# Designing a minibinder against an antirestriction protein

Our target is an antirestriction protein from Enterobacterales.

Target sequence: MNHTTTPVTASPVPDRQRLNFWPKHFGKIPQWMLLEPRAFAWMDRLCEAYRGEYWNYYALSNGGAFIAPDSEDKWAVFNKLNGNSAEMSSETAGISVCLLNWSHHACRTGSSAMSEHYYRLREFALSHPESSAIMHIID

Starting binder sequence: MIFSLAAFRRENFKDAISEELLKEIEKKFEEFYQKLKEKGPSSSSFQIYEKLVEKYQNLLEYAEELDLTPKAIKSALRNFLRNIDAVRREIKND

Computed backbone of the complex, before any changes:
Amino acid sequence: MNHTTTPVTASPVPDRQRLNFWPKHFGKIPQWMLLEPRAFAWMDRLCEAYRGEYWNYYALSNGGAFIAPDSEDKWAVFNKLNGNSAEMSSETAGISVCLLNWSHHACRTGSSAMSEHYYRLREFALSHPESSAIMHIID
Amino acid sequence: MIFSLAAFRRENFKDAISEELLKEIEKKFEEFYQKLKEKGPSSSSFQIYEKLVEKYQNLLEYAEELDLTPKAIKSALRNFLRNIDAVRREIKND
């Protein structure tokens, strides 16, 4: 990272703040309450090994947010829509799921706030150590 | 018991793990409510309890609307249990 930009960082949301996560970050987006259950549906669709894990919440320093499975597992992920596969960490699978979920919800609702969430998460994803896997899955 | 889960029984909820999670959620809500009776109905803790009940009822409606698979439902229920436990710890520490 050069002196003209500050890296986007992710901070885990502590348990005491979990109830506020969705309305705080997404509350102005139409049908935002569907975002979480749809993320679980996306993960199940992308990954045969998914067993219905617990998920952690994360806030991004640029105002974005995402969620990811609470697991140390590596996941074999396959996107049926584009035919692409990759192996990735749980954090990376969560980022990929949320990018797909945010973009589809933005198209579904026409919400510019949802589109902004997509691009803020994409900014984090592009600098991520597993960025190649993420970009391949969401292509 | 203030609320019941019986009205929204779908095939996706009928596996043994999902049934145990539903029973645990009901138990934690009952325990939560019993503690709130000790503090009185006008407390901020009672408002949080009502918000959790509403959130849970919405979860059941969304699971049906989205036709979630059993695996997606298990994540939804597990994450909701984690949220109840987090709120209980917050109130206990006050």

Every structure here, and every effect of a sequence change, is computed rather than measured.

## Helix 3 and the patch around target Leu19

We begin with three swaps in the binder: Leu68→Phe, Ala76→Asp and Arg82→Phe. Leu68, in a loop, rests on target Pro37. On helix 3, Ala76 sits against target Phe40, while Arg82 forms salt bridges with target Asp15 and Asp70.

In the prediction, this mutant falls far short of our working design, the starting sequence. The binder shifts, Phe82 keeps only target Tyr54, and Asp76 lands near the like charge of target Glu36. Both charge changes could hurt, but we can't separate the three swaps.

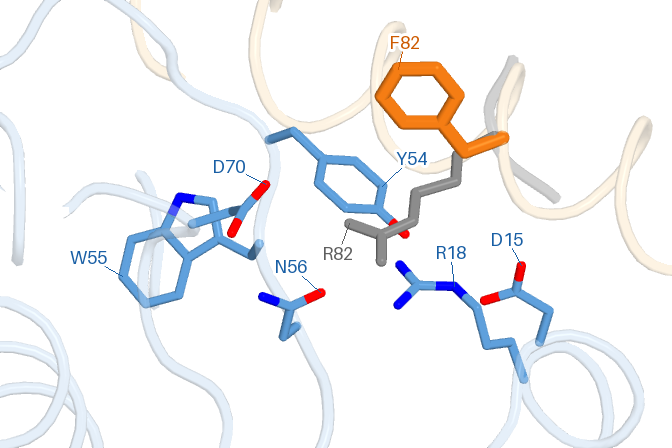
Arg82→Phe near target Asp15, Tyr54 and Asp70, with the old side chain gray, the new one orange and target residues blue. Here and below, any dashes link polar atoms that lie close in one sampled model; the text counts only contacts that most of the models share.

Now take Leu52→Ala on helix 2, where the leucine only grazes target Leu19. What this produces is weaker predicted binding. Alanine grazes the same residue, while contacts elsewhere rearrange, so perhaps leucine's bulk helps position the binder's helices.

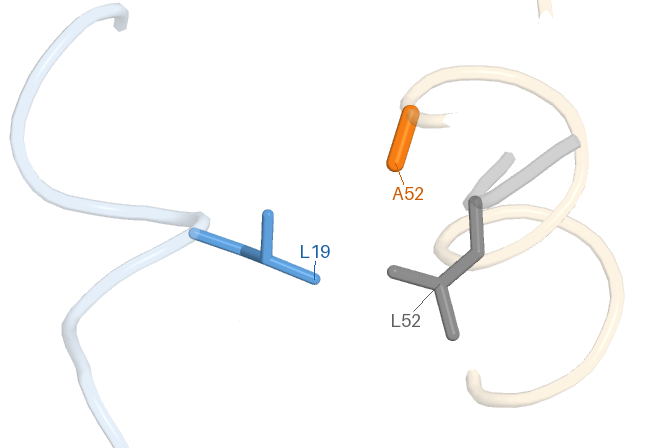
Leu52→Ala beside target Leu19.

What about Leu52→Ile, which keeps that bulk beside target Leu19? With this swap, predicted binding is reduced. Isoleucine actually makes fuller contact with that residue, but binder Lys71 loses its hydrogen bond to the backbone of target Glu48. Leucine's shape may matter as well as its size.

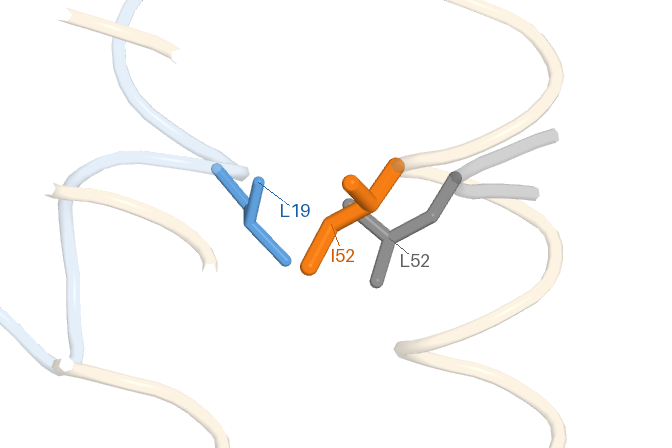
Leu52→Ile beside target Leu19.

Next come Leu66→Gln, Asn79→Arg and Arg89→Glu. Leu66, on helix 2, covers target Leu34, Pro37 and Arg38. On helix 3, Asn79 hydrogen-bonds to the backbone of target Trp55, and Arg89 pairs with target Asp15.

Next to the working design, this mutant is predicted to bind far worse. It has no reliable placement on the target, so we can't read its contacts. Lost hydrophobic packing, crowding and charge repulsion are all plausible causes.

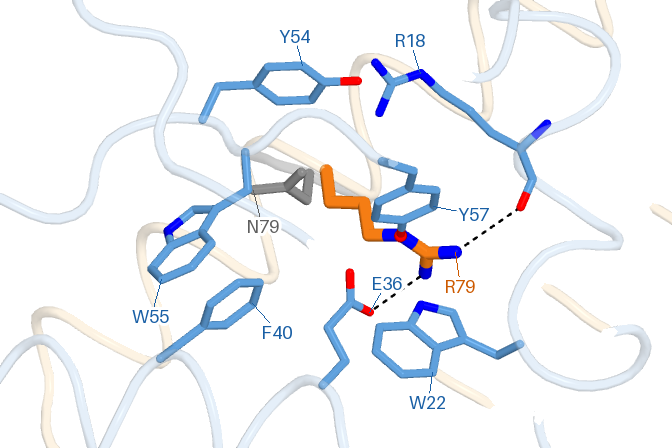
Asn79→Arg, with target Phe40, Tyr54 and Trp55.

Binder Val87 meets target Leu19 from helix 3. If we make Val87→Leu, the complex is expected to form less readily. Leucine keeps the contact, yet the bond from binder Lys71 to target Glu48 disappears again. The longer side chain may nudge the helix.

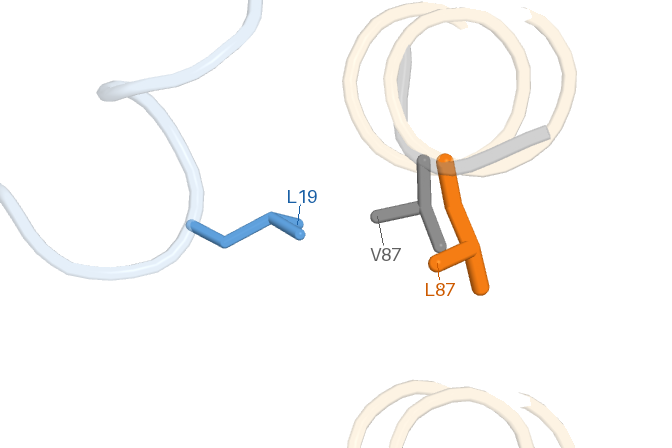
Val87→Leu beside target Leu19.

## The loop at target Asp44

In the loop before helix 3, binder Thr69 hydrogen-bonds to target Asp44. We assess Thr69→Ser, and the mutant is predicted to outperform the working design. Serine makes the same bond, so the contacts don't explain the gain, though shedding a methyl group might let the loop settle. We carry Ser69 forward.

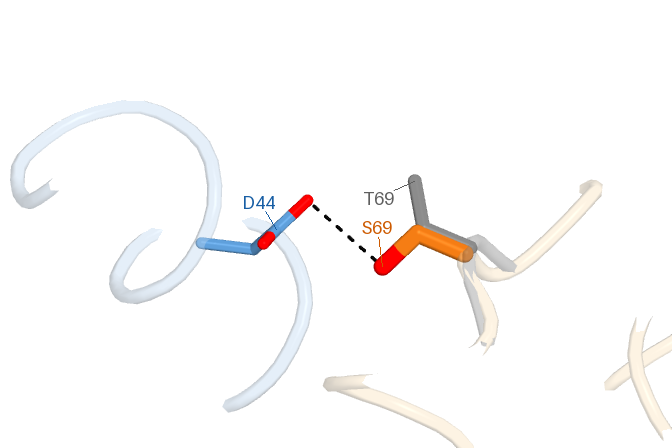
Thr69→Ser beside target Asp44.

## Where helices 2 and 3 meet target Leu19

In this working design, binder Leu52 lies against target Leu19, and the swap is Leu52→Asn. The result is much weaker predicted binding. Asparagine keeps the contact, but binder Lys55 leaves target Leu19 for target Glu36. A polar amide is probably a poor substitute for leucine's hydrophobic packing.

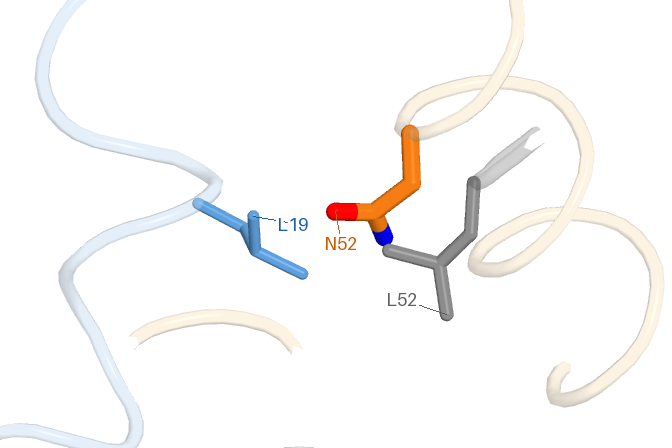
Leu52→Asn beside target Leu19.

Leu52→Pro, Lys55→Phe and Val87→Ile all change residues that touch target Leu19. With these applied, modelled binding is sharply reduced. Ile87 holds its contact, Pro52 has no stable partner, and Phe55 meets target Met33. The binder shifts, taking its Tyr62 off target Met33 and Leu34. Proline may distort helix 2, though it isn't tested alone.

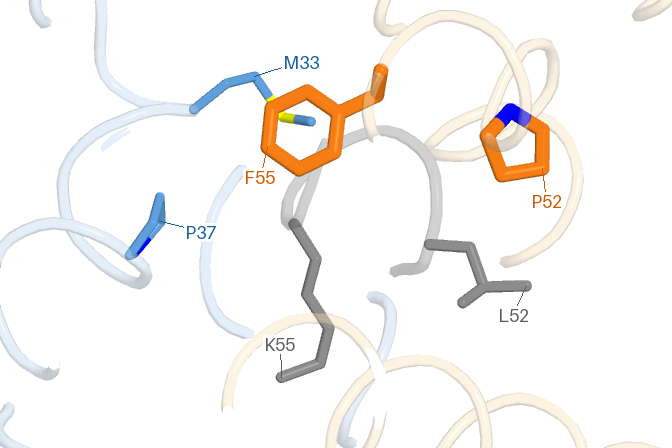
Lys55→Phe and Leu52→Pro with target Met33 and Pro37, the old binder laid onto the new pose.

Now consider Ile48→Thr, Lys51→Arg and Asn83→Ile. The first two positions, on helix 2, have no lasting target contact, while Asn83, on helix 3, hydrogen-bonds to target Arg18. Compared with the working design, this mutant is predicted to bind better.

Thr48 brushes target Leu19. Binder Arg51 lies against that leucine and hydrogen-bonds to target Asn20, and Ile83 nestles against target Arg18 and Leu19. Covering the leucine more fully may be what helps, but no single swap can claim the credit. All three join the working design.

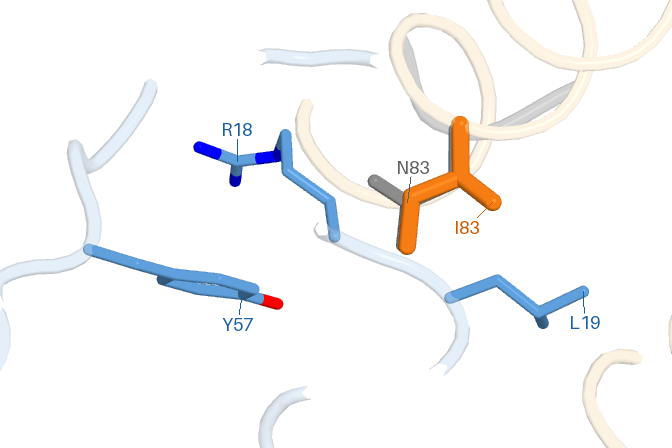
Asn83→Ile among target Arg18, Leu19 and Tyr57.

## The target helix bearing Glu36 and Phe40

Here we have Ala72→Val, Ala76→Met and Arg88→Ile, all on helix 3. Both alanines touch target Phe40, and Arg88 has no regular partner on the target. If the binder takes these swaps, the complex is expected to form about as readily.

Val72 adds target Ala41 and Asp44, Met76 adds target Pro37, and Ile88 stays clear. But binder Leu66 and Leu68 give up some packing, so gains and losses may cancel. We leave these swaps behind.

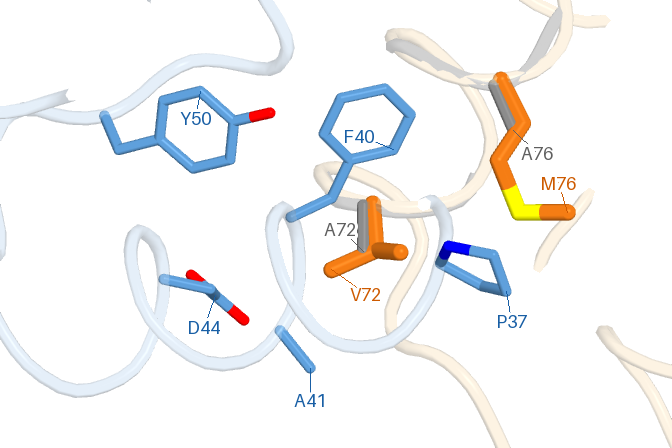
Ala72→Val and Ala76→Met near target Pro37, Phe40, Ala41 and Asp44.

Binder Lys55 now only skims target Leu19, Trp22 and Glu36. We assess Lys55→Tyr, and the mutant underperforms the working design in the prediction. Tyrosine hydrogen-bonds to target Glu36, but binder Asn79 changes partners and loses the backbone of target Trp55. The new bond may not repay that disturbance.

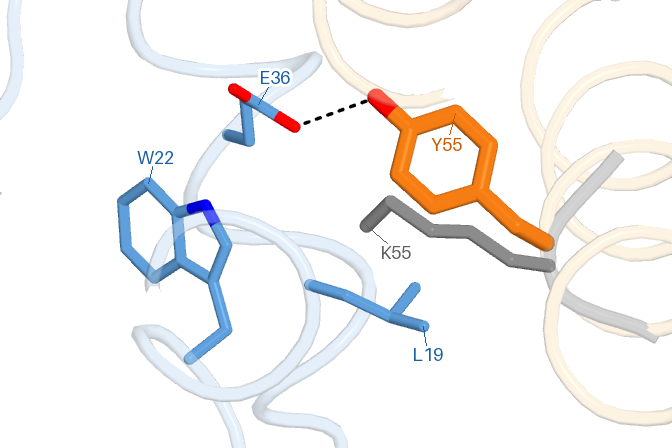
Lys55→Tyr near target Leu19, Trp22 and Glu36.

## The target loop around Gly52 and the patch at Leu34

On helix 3, Lys74→Arg changes a residue in glancing contact with the target's Arg51 and Gly52. What it produces is essentially unaltered predicted binding. Arginine bonds to the backbone of target Arg51 and leans on target Gly52, but competition from water may make that bond worth little. We keep lysine.

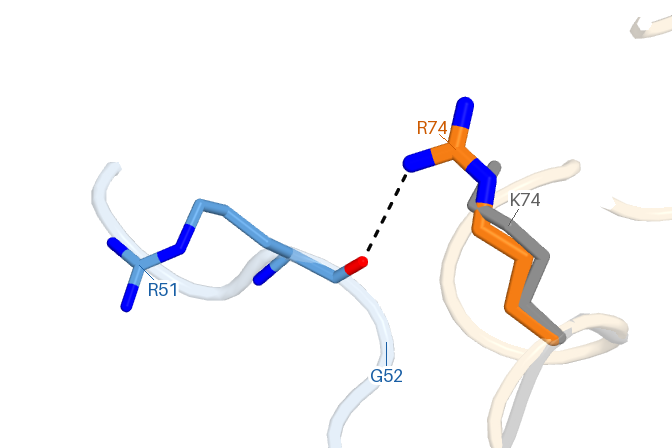
Lys74→Arg beside target Arg51 and Gly52.

The next mutant combines Tyr62→Phe, Lys74→Tyr and Arg82→Val. Tyr62, on helix 2, covers target Met33 and Leu34, Lys74 skims the target loop, and Arg82 bonds to target Asp15 and Tyr54. With these swaps, predicted binding is reduced.

Phe62 adds target Pro37, and Tyr74 rests on target Gly52. Val82 still touches both of arginine's partners, but without the salt bridge or hydrogen bond. That loss is a likely cause, although it isn't isolated.

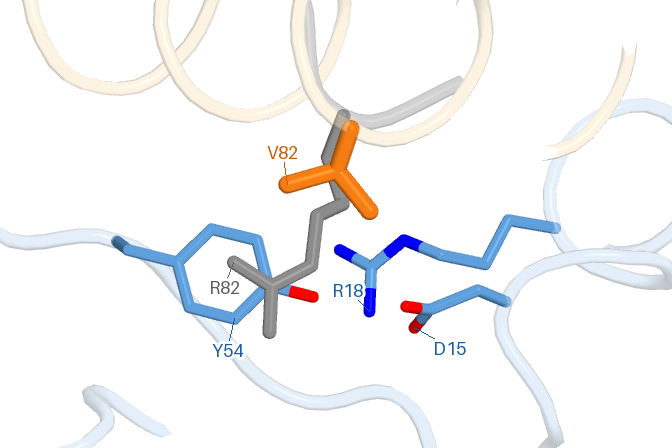
Arg82→Val near target Asp15, Arg18 and Tyr54.

Now try Arg51→Met, Leu66→Tyr and Ala86→Arg. Binder Arg51 engages target Leu19 and Asn20, Leu66 spans target Leu34, Pro37 and Arg38, and Ala86, on helix 3, touches target Asp15. Next to the working design, this mutant is predicted to bind far worse.

Met51 loses the hydrogen bond, and Tyr66 retains only target Leu34. Arg86 reaches target Asp15 and Arg16, while binder Arg89 loses its salt bridge, perhaps crowded out. Any of these could contribute.

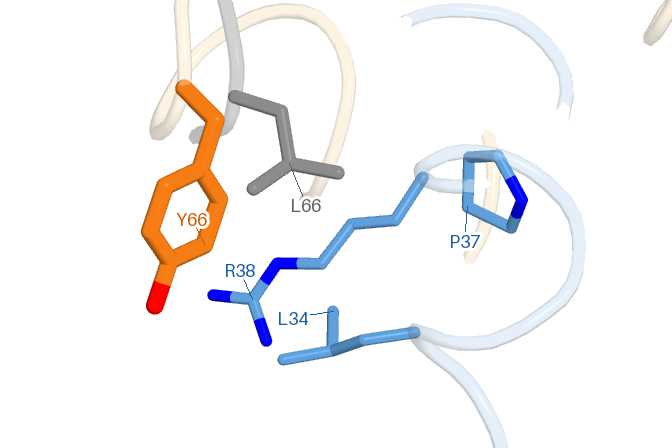
Leu66→Tyr near target Leu34, Pro37 and Arg38.

Early in helix 3, binder Lys71 lies against target Asp44 and bonds to the backbones of target Glu48 and Tyr50. If we make Lys71→Arg, the complex is expected to form about as readily. Arginine keeps those bonds and adds a salt bridge and a backbone bond to target Asp44. Lysine apparently does enough already, and it stays.

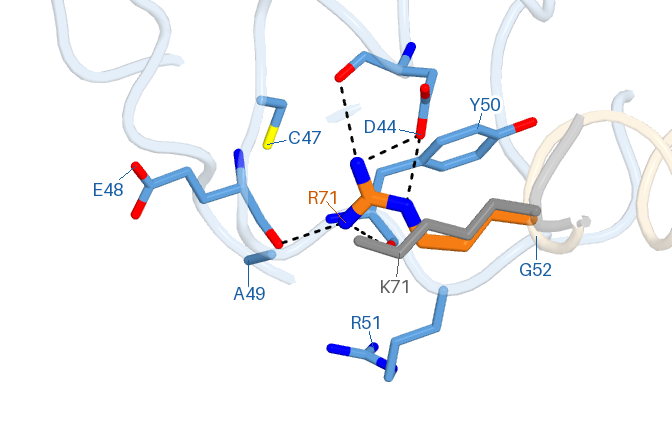
Lys71→Arg among target Asp44, Glu48, Tyr50 and Arg51.

Leu66→Val shortens the side chain spanning target Leu34, Pro37 and Arg38. As modelled, this mutant performs much like the working design. Valine keeps only target Arg38, but binder Leu68 picks up target Ala41, which may compensate. We retain Leu66.

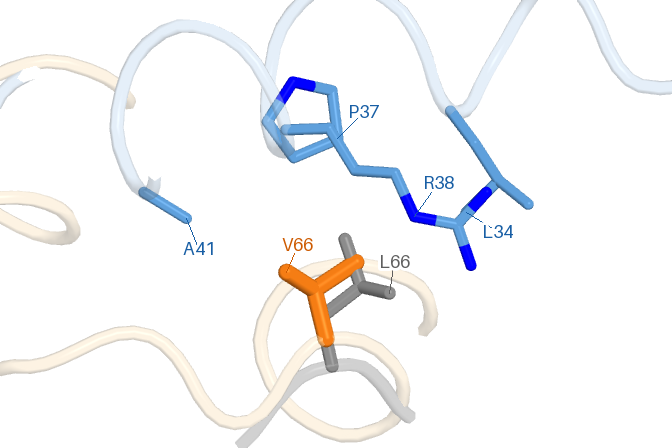
Leu66→Val near target Leu34, Pro37, Arg38 and Ala41.

## Along helix 2 and into helix 3

We return to Leu52→Ala in the current working design, where the leucine makes only faint contact with target Leu19. What it produces here is much weaker predicted binding. Alanine has no stable target contact, and binder Lys71, Asn79 and Glu90 each lose an interaction. Such scattered effects again suggest that Leu52 supports the binder's own structure.

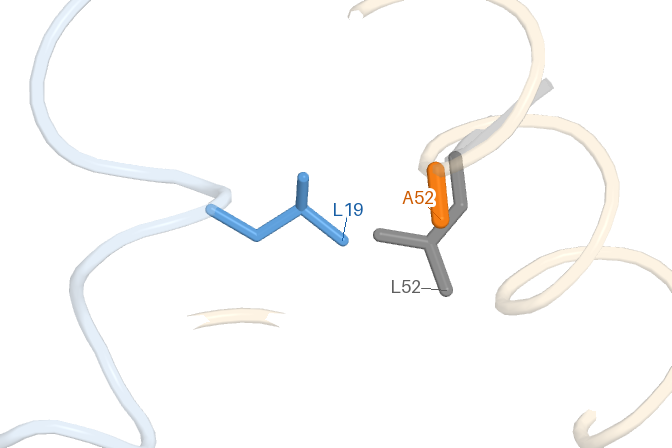
Leu52→Ala, shown with target Leu19.

Now combine Tyr62→Phe, Leu66→Ile and Lys71→Arg. The first two residues cover the patch around target Leu34, and the lysine holds the target loop. With these applied, predicted binding is roughly maintained.

Phe62 keeps target Met33 and Leu34, Ile66 keeps target Pro37 and Arg38, and Arg71 again pairs with target Asp44. These conservative swaps seem to preserve the chemistry that matters, and the working design stands.

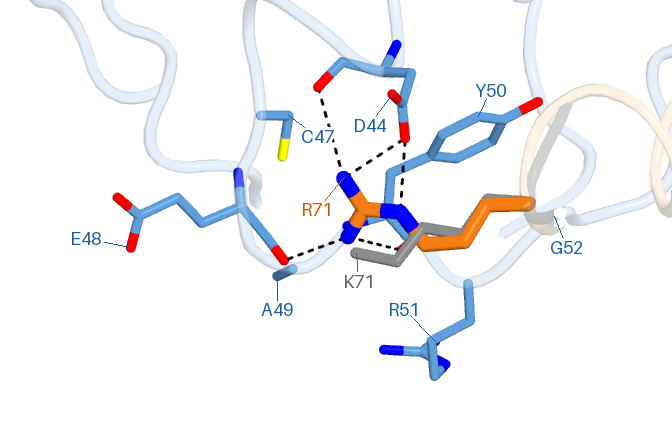
Lys71→Arg near target Asp44, Glu48 and Tyr50.

## What this target wants from a binder

The best design carries Ile48→Thr, Lys51→Arg, Thr69→Ser and Asn83→Ile. It is predicted to bind far better than the start, with a confidently modelled interface.

Final binder sequence: MIFSLAAFRRENFKDAISEELLKEIEKKFEEFYQKLKEKGPSSSSFQTYERLVEKYQNLLEYAEELDLSPKAIKSALRNFLRIIDAVRREIKND

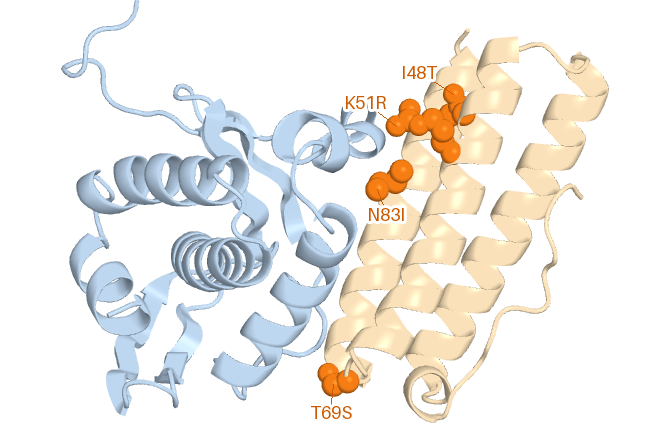
The final complex, with the target pale blue, the binder pale orange and side chains that differ from the start as orange spheres.

So what do the predictions favor? Binder helix 3 carries most of the interface. Lysine or arginine at 71, together with Ser75, Arg78 and Asn79, hydrogen-bonds to the target backbone between Glu48 and Trp55. Nonpolar residues at binder positions 72 and 76 face target Phe40. Binder Arg82 and Arg89 pair with target Asp15, with a small alanine between them at 86.

Around target Leu19, the favored combination is binder Thr48, Arg51 and Ile83, with Leu52, Lys55 and Val87 retained. The patch around target Leu34 suits an aromatic ring at binder position 62 and an aliphatic side chain at 66. In the binder's loop, serine at 69 is preferred to threonine opposite target Asp44.

The predictions argue against replacing binder Leu52, however lightly it touches the target. Less certainly, since those swaps come in groups, they discourage an acid at binder position 76, bulky residues at 66, 79 or 86, and giving up the salt bridges to target Asp15. And be wary of extra contacts for their own sake: several mutants gain them with no gain in predicted binding.